A surface that mixes isoleucine, methionine and proline with lysine and arginine poses a double problem: a binder must cover the oily groups while leaving each charge either water or a partner. The target here, the bacterial large ribosomal subunit protein uL24, presented such a site. All structures and binding verdicts below were computed predictions, untested by experiment.

The target sequence was: MMQIKKNDTVIVIAGKDKSKQGTVIAILPKKGLIKVKDVALATKHKKARRQGEASQIKREESYINISNVMLLSTDSKPCRVNFKVSEDGKKARVCKRTNEIL

The starting design, a three-helix minibinder of 68 residues, was: DLARLPREWMESPLDPDSPEGKIEEARFMVEFYRRLEREGDPRKRREWRRNRRDFERLLRELEREYRQ

The predicted pose of the binder on its target:
Amino acid sequence: MMQIKKNDTVIVIAGKDKSKQGTVIAILPKKGLIKVKDVALATKHKKARRQGEASQIKREESYINISNVMLLSTDSKPCRVNFKVSEDGKKARVCKRTNEIL
Amino acid sequence: DLARLPREWMESPLDPDSPEGKIEEARFMVEFYRRLEREGDPRKRREWRRNRRDFERLLRELEREYRQ
């Protein structure tokens, strides 16, 4: 089961972006890949679509492996995750350190 | 490299509500921030050092209370 969801805050723990923090903006669950805001930016050339427009250079987030990040809890500190079944039978992600629902 | 943390740190079998589980989580936090101090963005090193010291204090308090 994937521990990280869209809109979670994470910190990068490996690679050239190590120690950067950001919000998860996209996930490919089957591939275990995510995009994190302002992390792993790659240069893209946007072709001019109209006569008279200049080509643009745009930096966009690249997918990174989910194993390269760690979830941050509501206190903005690293969080290892438990999955607990609440009283109504639903599974919730819970921070092991703070015991708060994420 | 932070990606090469031991698997024990990424997955823990200990009950997080037990004394041993609480101590393990505090030890994890200390080591995590120690590595960020060494390997992370230098502009944030002071913040990570402060966090490491806070969790070191917590770890000592837990060890005094529970592991004796």

Each step made replacements in the parent sequence, meaning the best binder design up to that point.

Step 1 combined D1L with Y33W. D1 had only grazed target I13 and K18, while Y33, in helix 2, had rested on target P78. Predicted affinity was far lower, and the model could not place the binder reliably. The larger indole may have fitted poorly beside the proline, although D1L could also have contributed.

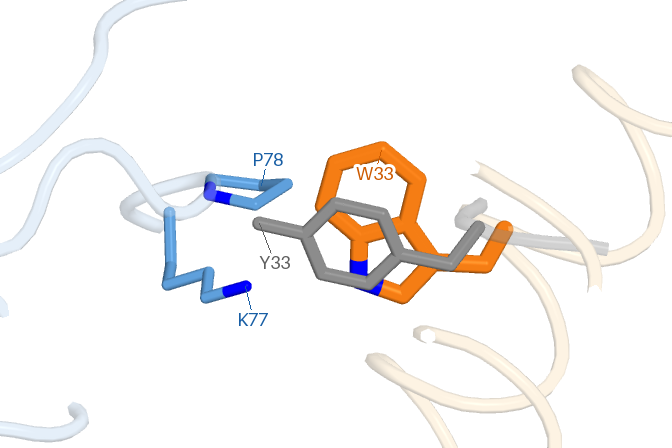
Y33W is shown near target K77 and P78, with the old side chain gray, the new one orange and target residues blue. Dashes in these pictures mark polar contacts in a single prediction; the text goes by what most predictions agree on, which may be fewer bonds.

Step 2 paired E25L with D41K. E25, in helix 2, had formed a salt bridge with target R80 and touched target K96, and the loop residue D41 had made a backbone hydrogen bond to target S19. The pair was predicted to be severely damaging, leaving no dependable pose. Leucine cannot balance an arginine's charge, which was one plausible cause.

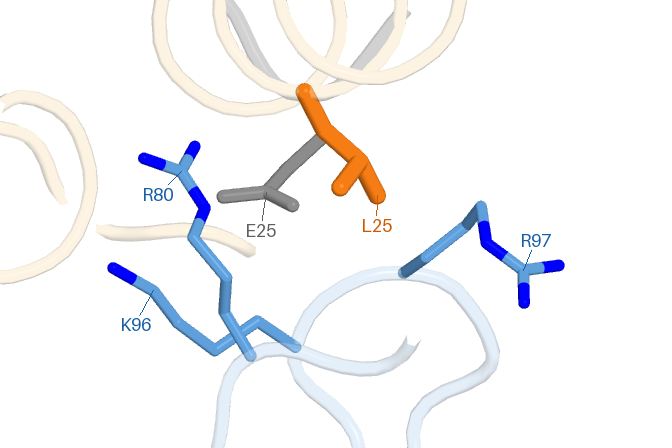
E25L is overlaid on the earlier pose, beside target R80, K96 and R97.

Step 3 introduced L2D, A3I and F32I. In helix 1, L2 had lain against target I13 and K18, and A3 had touched target A14 and shared a backbone hydrogen bond with target I13. F32, in helix 2, had covered target I11, I13 and P78. The set was predicted to be tolerated, with no gain, and was not kept. D2 and I3 made only glancing contacts, while I32 met target M70 and P78 and binder E39 added packing against target K18, perhaps offsetting the losses.

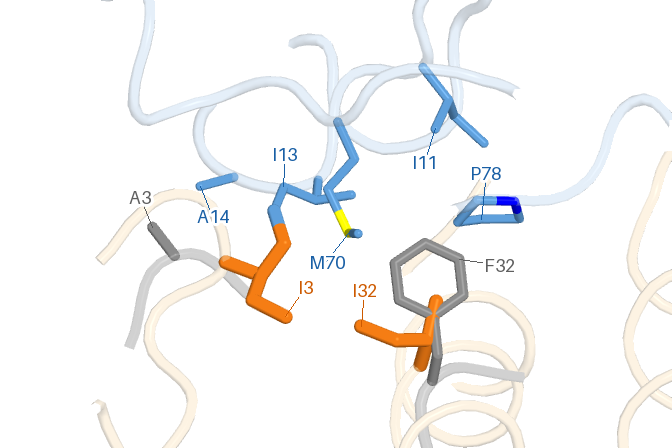
F32I and A3I appear with target I11, I13, A14, M70 and P78.

Step 4 made K44E and F55V in helix 3, where K44 had brushed target Q21 and F55 had leaned on target K77 and R97. The variant was a far poorer predicted binder, with no trustworthy placement. Valine may have been too short to replace a ring lying along those long side chains, but the charge reversal was not tested separately.

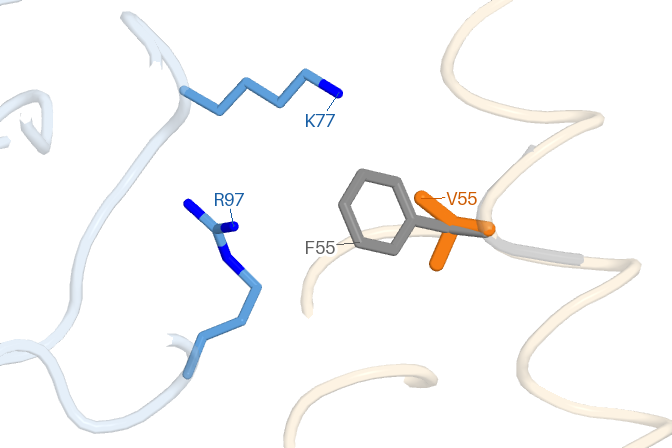
F55V is superimposed on the earlier pose, next to target K77 and R97.

Step 5 tried M10W and K44Y. M10, in helix 1, had contacted target M70, and K44 had just reached target Q21. By the model, this variant was less likely to bind, and its position was uncertain. A rigid tryptophan may not have suited the space that flexible methionine occupied.

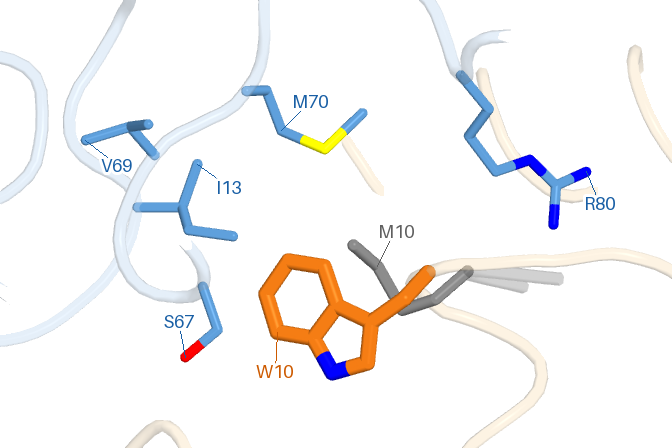
M10W is drawn among target I13, S67, V69, M70 and R80.

Step 6 brought L2T and E39D. L2 had touched target I13 and K18, and E39, in helix 2, had formed a salt bridge with that lysine. Predicted affinity was about the same, so the parent sequence stayed. The pose shifted, T2 had no stable partner, and A3 lost target I13 and A14. D39 kept the salt bridge, suggesting that a shorter acid could serve there.

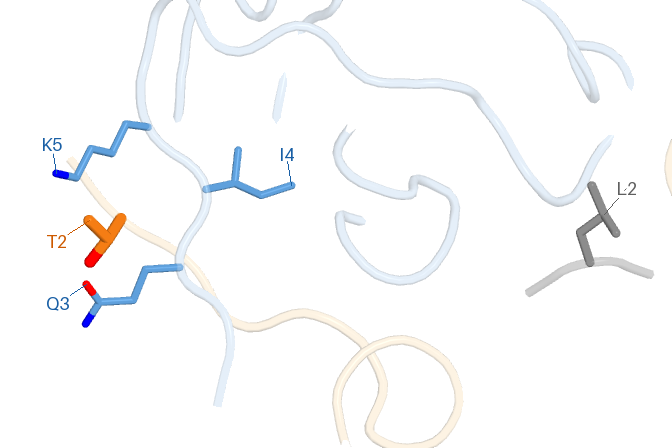
L2T is shown near target Q3, I4 and K5, with the old binder overlaid on the new pose.

Step 7 joined P16I to E39R. The loop residue P16 had rested on target K96, and E39 had paired with target K18. The replacements were predicted to weaken binding. I16 still reached target K96, but R39 scarcely met target K18, and binder L2, F32 and L36 each lost packing. Exchanging an attractive charge for a repulsive one was the likelier cause.

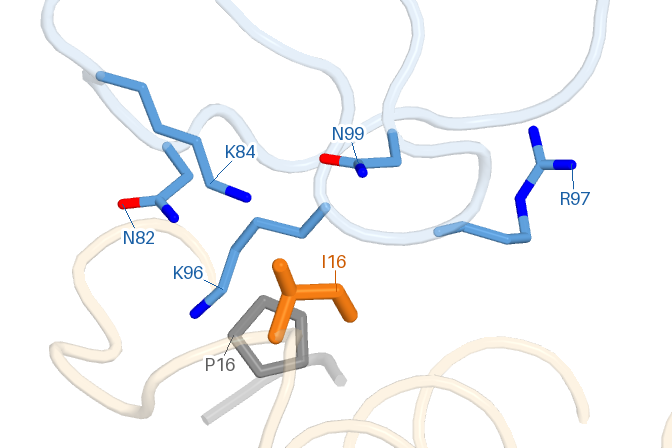
P16I appears beside target N82, K84, K96, R97 and N99.

Step 8 placed L2F and P6A in helix 1. L2 had contacted target I13 and K18, whereas P6 had no lasting contact. The result was a better predicted binder and became the parent sequence. F2 kept the same partners, A6 settled on target M70, and R7 hydrogen-bonded to the backbone of target S67, although backbone hydrogen bonds from binder A3 and S12 were lost. Proline disrupts helical hydrogen bonding, so removing it may have let the helix sit better.

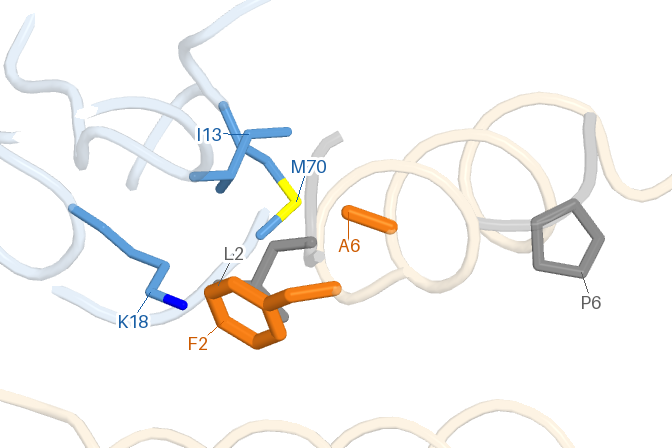
L2F and P6A are shown with target I13, K18 and M70.

Step 9 tested R7E and E25Q. R7 had hydrogen-bonded to target S67 and N68, and E25 had formed salt bridges with target R80 and R97. Predicted affinity was lower. E7 made no stable contact, Q25 merely lay against target R97, and binder M10 and F32 lost target M70. Either set of polar interactions may have helped hold the nonpolar packing in place.

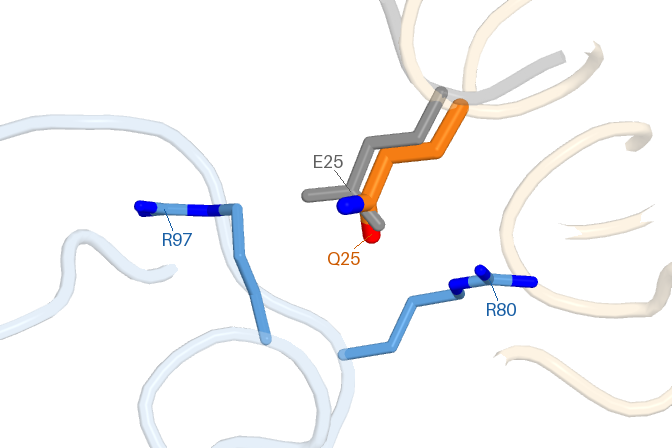
E25Q is drawn with target R80 and R97.

Step 10 combined Y33F with N51F. In this parent sequence, Y33 had only skimmed target S76, K77 and P78, and N51, in helix 3, had grazed target K77. The pair was predicted to be advantageous and was carried forward. Both phenylalanines packed against target K77, and F33 also covered target P78. A lysine's stalk is hydrocarbon, which probably explained why less polar side chains suited it.

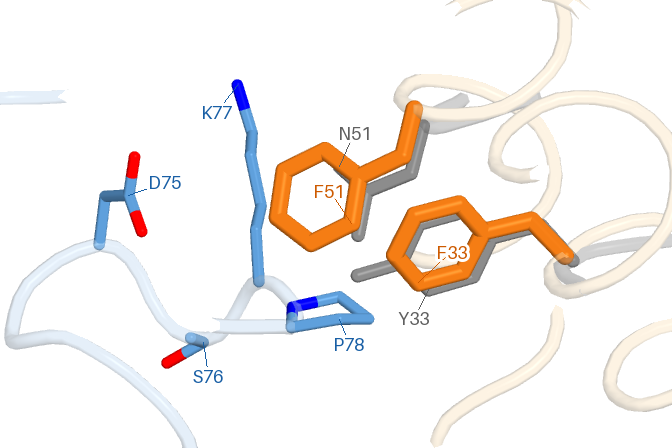
Y33F and N51F appear alongside target D75, S76, K77 and P78.

Step 11 made A6K and R7I. A6 had touched target I13 and M70, and R7 had hydrogen-bonded to target S67 and N68. Predicted binding was essentially unchanged, and the pair was not adopted. I7 lost steady contact, but K6 retained the packing and hydrogen-bonded to the backbone of target I66 and V69. One basic side chain may thus have substituted for another.

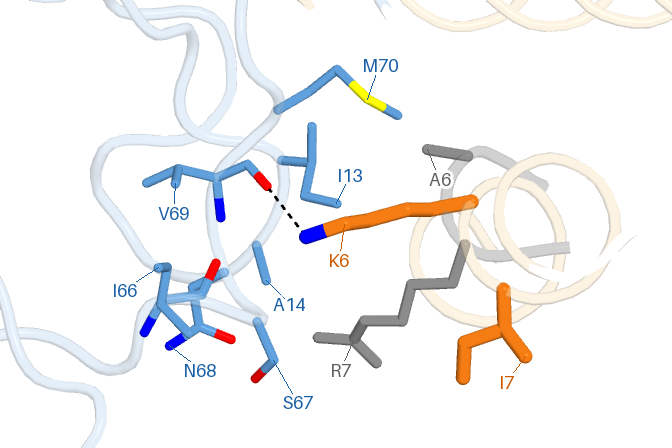
A6K and R7I are shown with target I13, A14 and I66 through M70.

Step 12 introduced L36M and W48Y. L36, in helix 2, had sat on target I11 and S19, while W48, in helix 3, had lightly touched target S19 and Q21. This gave a poorer predicted binder. M36 kept both partners and Y48 brushed only target Q21. Elsewhere, binder F2, A6 and W9 lost packing, and binder R35 came near the like charge of target K18, so the cost may have been indirect.

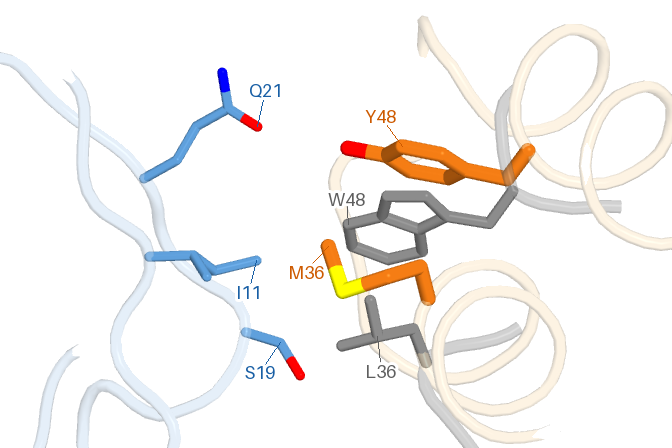
L36M and W48Y are drawn near target I11, S19 and Q21.

Step 13 paired F28L with G40S. F28, in helix 2, had spanned target M70 and P78, and the loop residue G40 had grazed target S19. The model rated the variant far less likely to bind and found no reliable pose. Leucine may have underfilled the hydrophobic patch, or serine may have strained a turn suited to glycine.

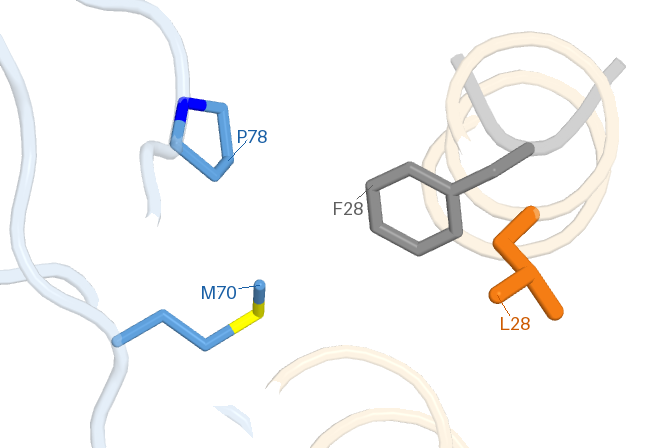
F28L appears with target M70 and P78.

Step 14 combined A3I, R7A and L36A. A3 had touched target I13, R7 had bonded to target S67 and N68, and L36 had covered target I11 and S19. Together they were predicted to weaken binding greatly. I3 moved to target A14, and neither new alanine held a contact. Other replacements at positions 3 and 7, including A3I itself, had appeared in tolerated variants, so suspicion fell on the lost leucine, without proof.

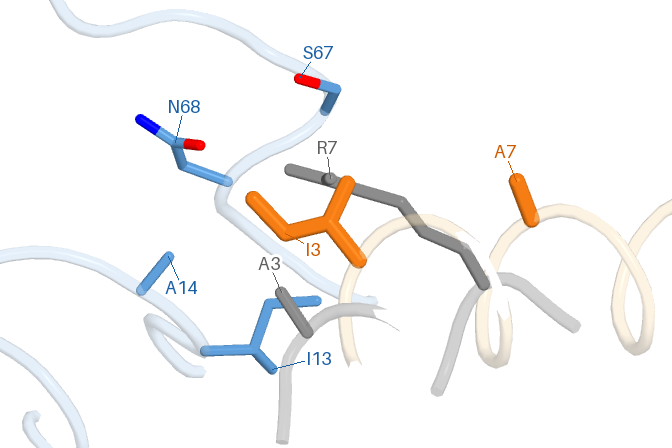
A3I and R7A are shown beside target I13, A14, S67 and N68.

Step 15 tried K22E and F51N. K22, in helix 2, had no persistent target contact, while F51 had lain on target K77. Predicted affinity was far lower. E22 also lacked a partner, N51 hardly reached the lysine, and binder W9 lost target C79. This supported a role for the ring at position 51, though K22E might have added to so large a drop.

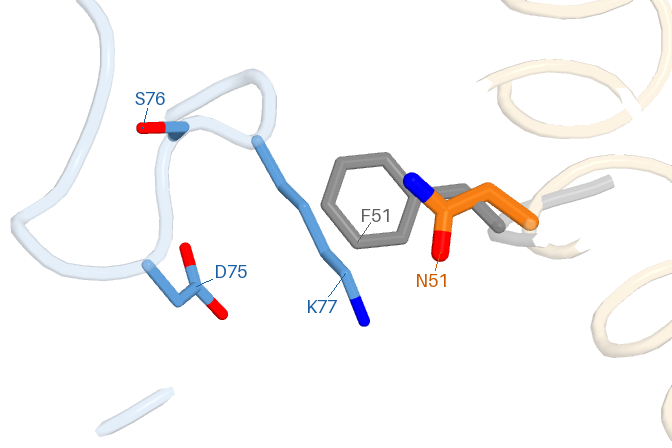
F51N is drawn next to target D75, S76 and K77.

Step 16 made F2L, E65R and Y66L. F2 had contacted target I13 and K18, whereas E65 and Y66, near the end of helix 3, had no stable target partners. The set was predicted to strengthen binding and was kept. L2 held the same contacts, and R65 and L66 remained off the interface. F32 gained target I13, while A6 lost it and R7 lost its hydrogen bonds. These contacts did not clearly explain the improvement.

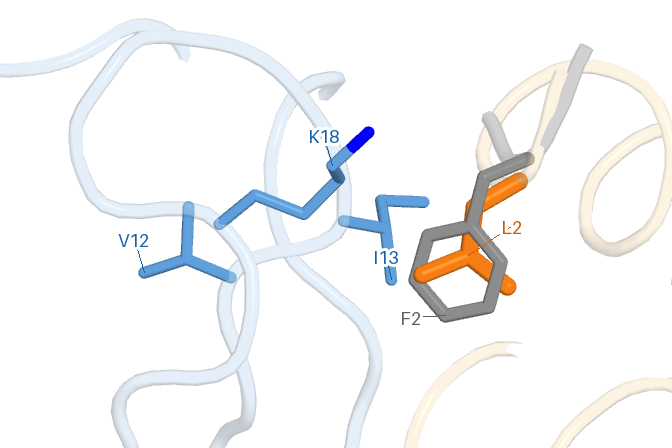
F2L appears with target V12, I13 and K18.

That design was the best overall and a far better predicted binder than the start. It carried P6A, Y33F, N51F, E65R and Y66L, with position 2 back at leucine.

Its sequence was: DLARLAREWMESPLDPDSPEGKIEEARFMVEFFRRLEREGDPRKRREWRRFRRDFERLLRELERRLRQ

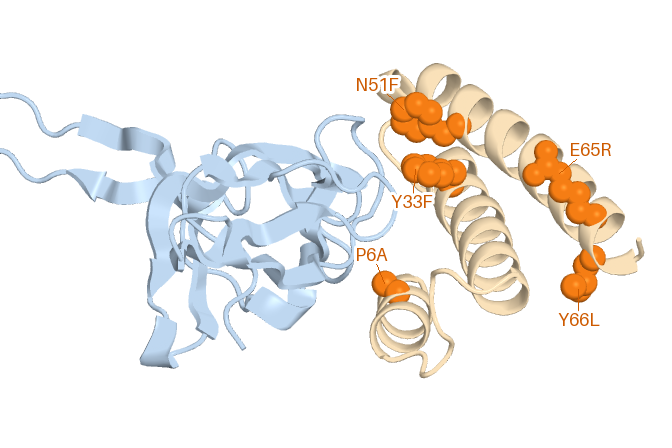
The final complex is shown with the target pale blue, the binder pale orange and side chains that differ from the start as orange spheres.

For this target, the predictions favored a hydrophobic center, with binder W9, F28, M29, F32 and L36 together covering target I11, I13, M70 and P78, and with A6 and a flexible M10 against target M70. They also favored phenylalanines at binder positions 33, 51 and 55 along target K77, and acids at positions 25 and 39 facing target R80 and K18. Positions 2 and 6 accepted varied side chains, and position 32 accepted isoleucine. Since replacements always came in groups, the cautions remained inferences: the predictions disfavored shrinking positions 28, 36, 51 or 55, putting tryptophan at 10 or 33, and removing the negative charge at 25 or 39.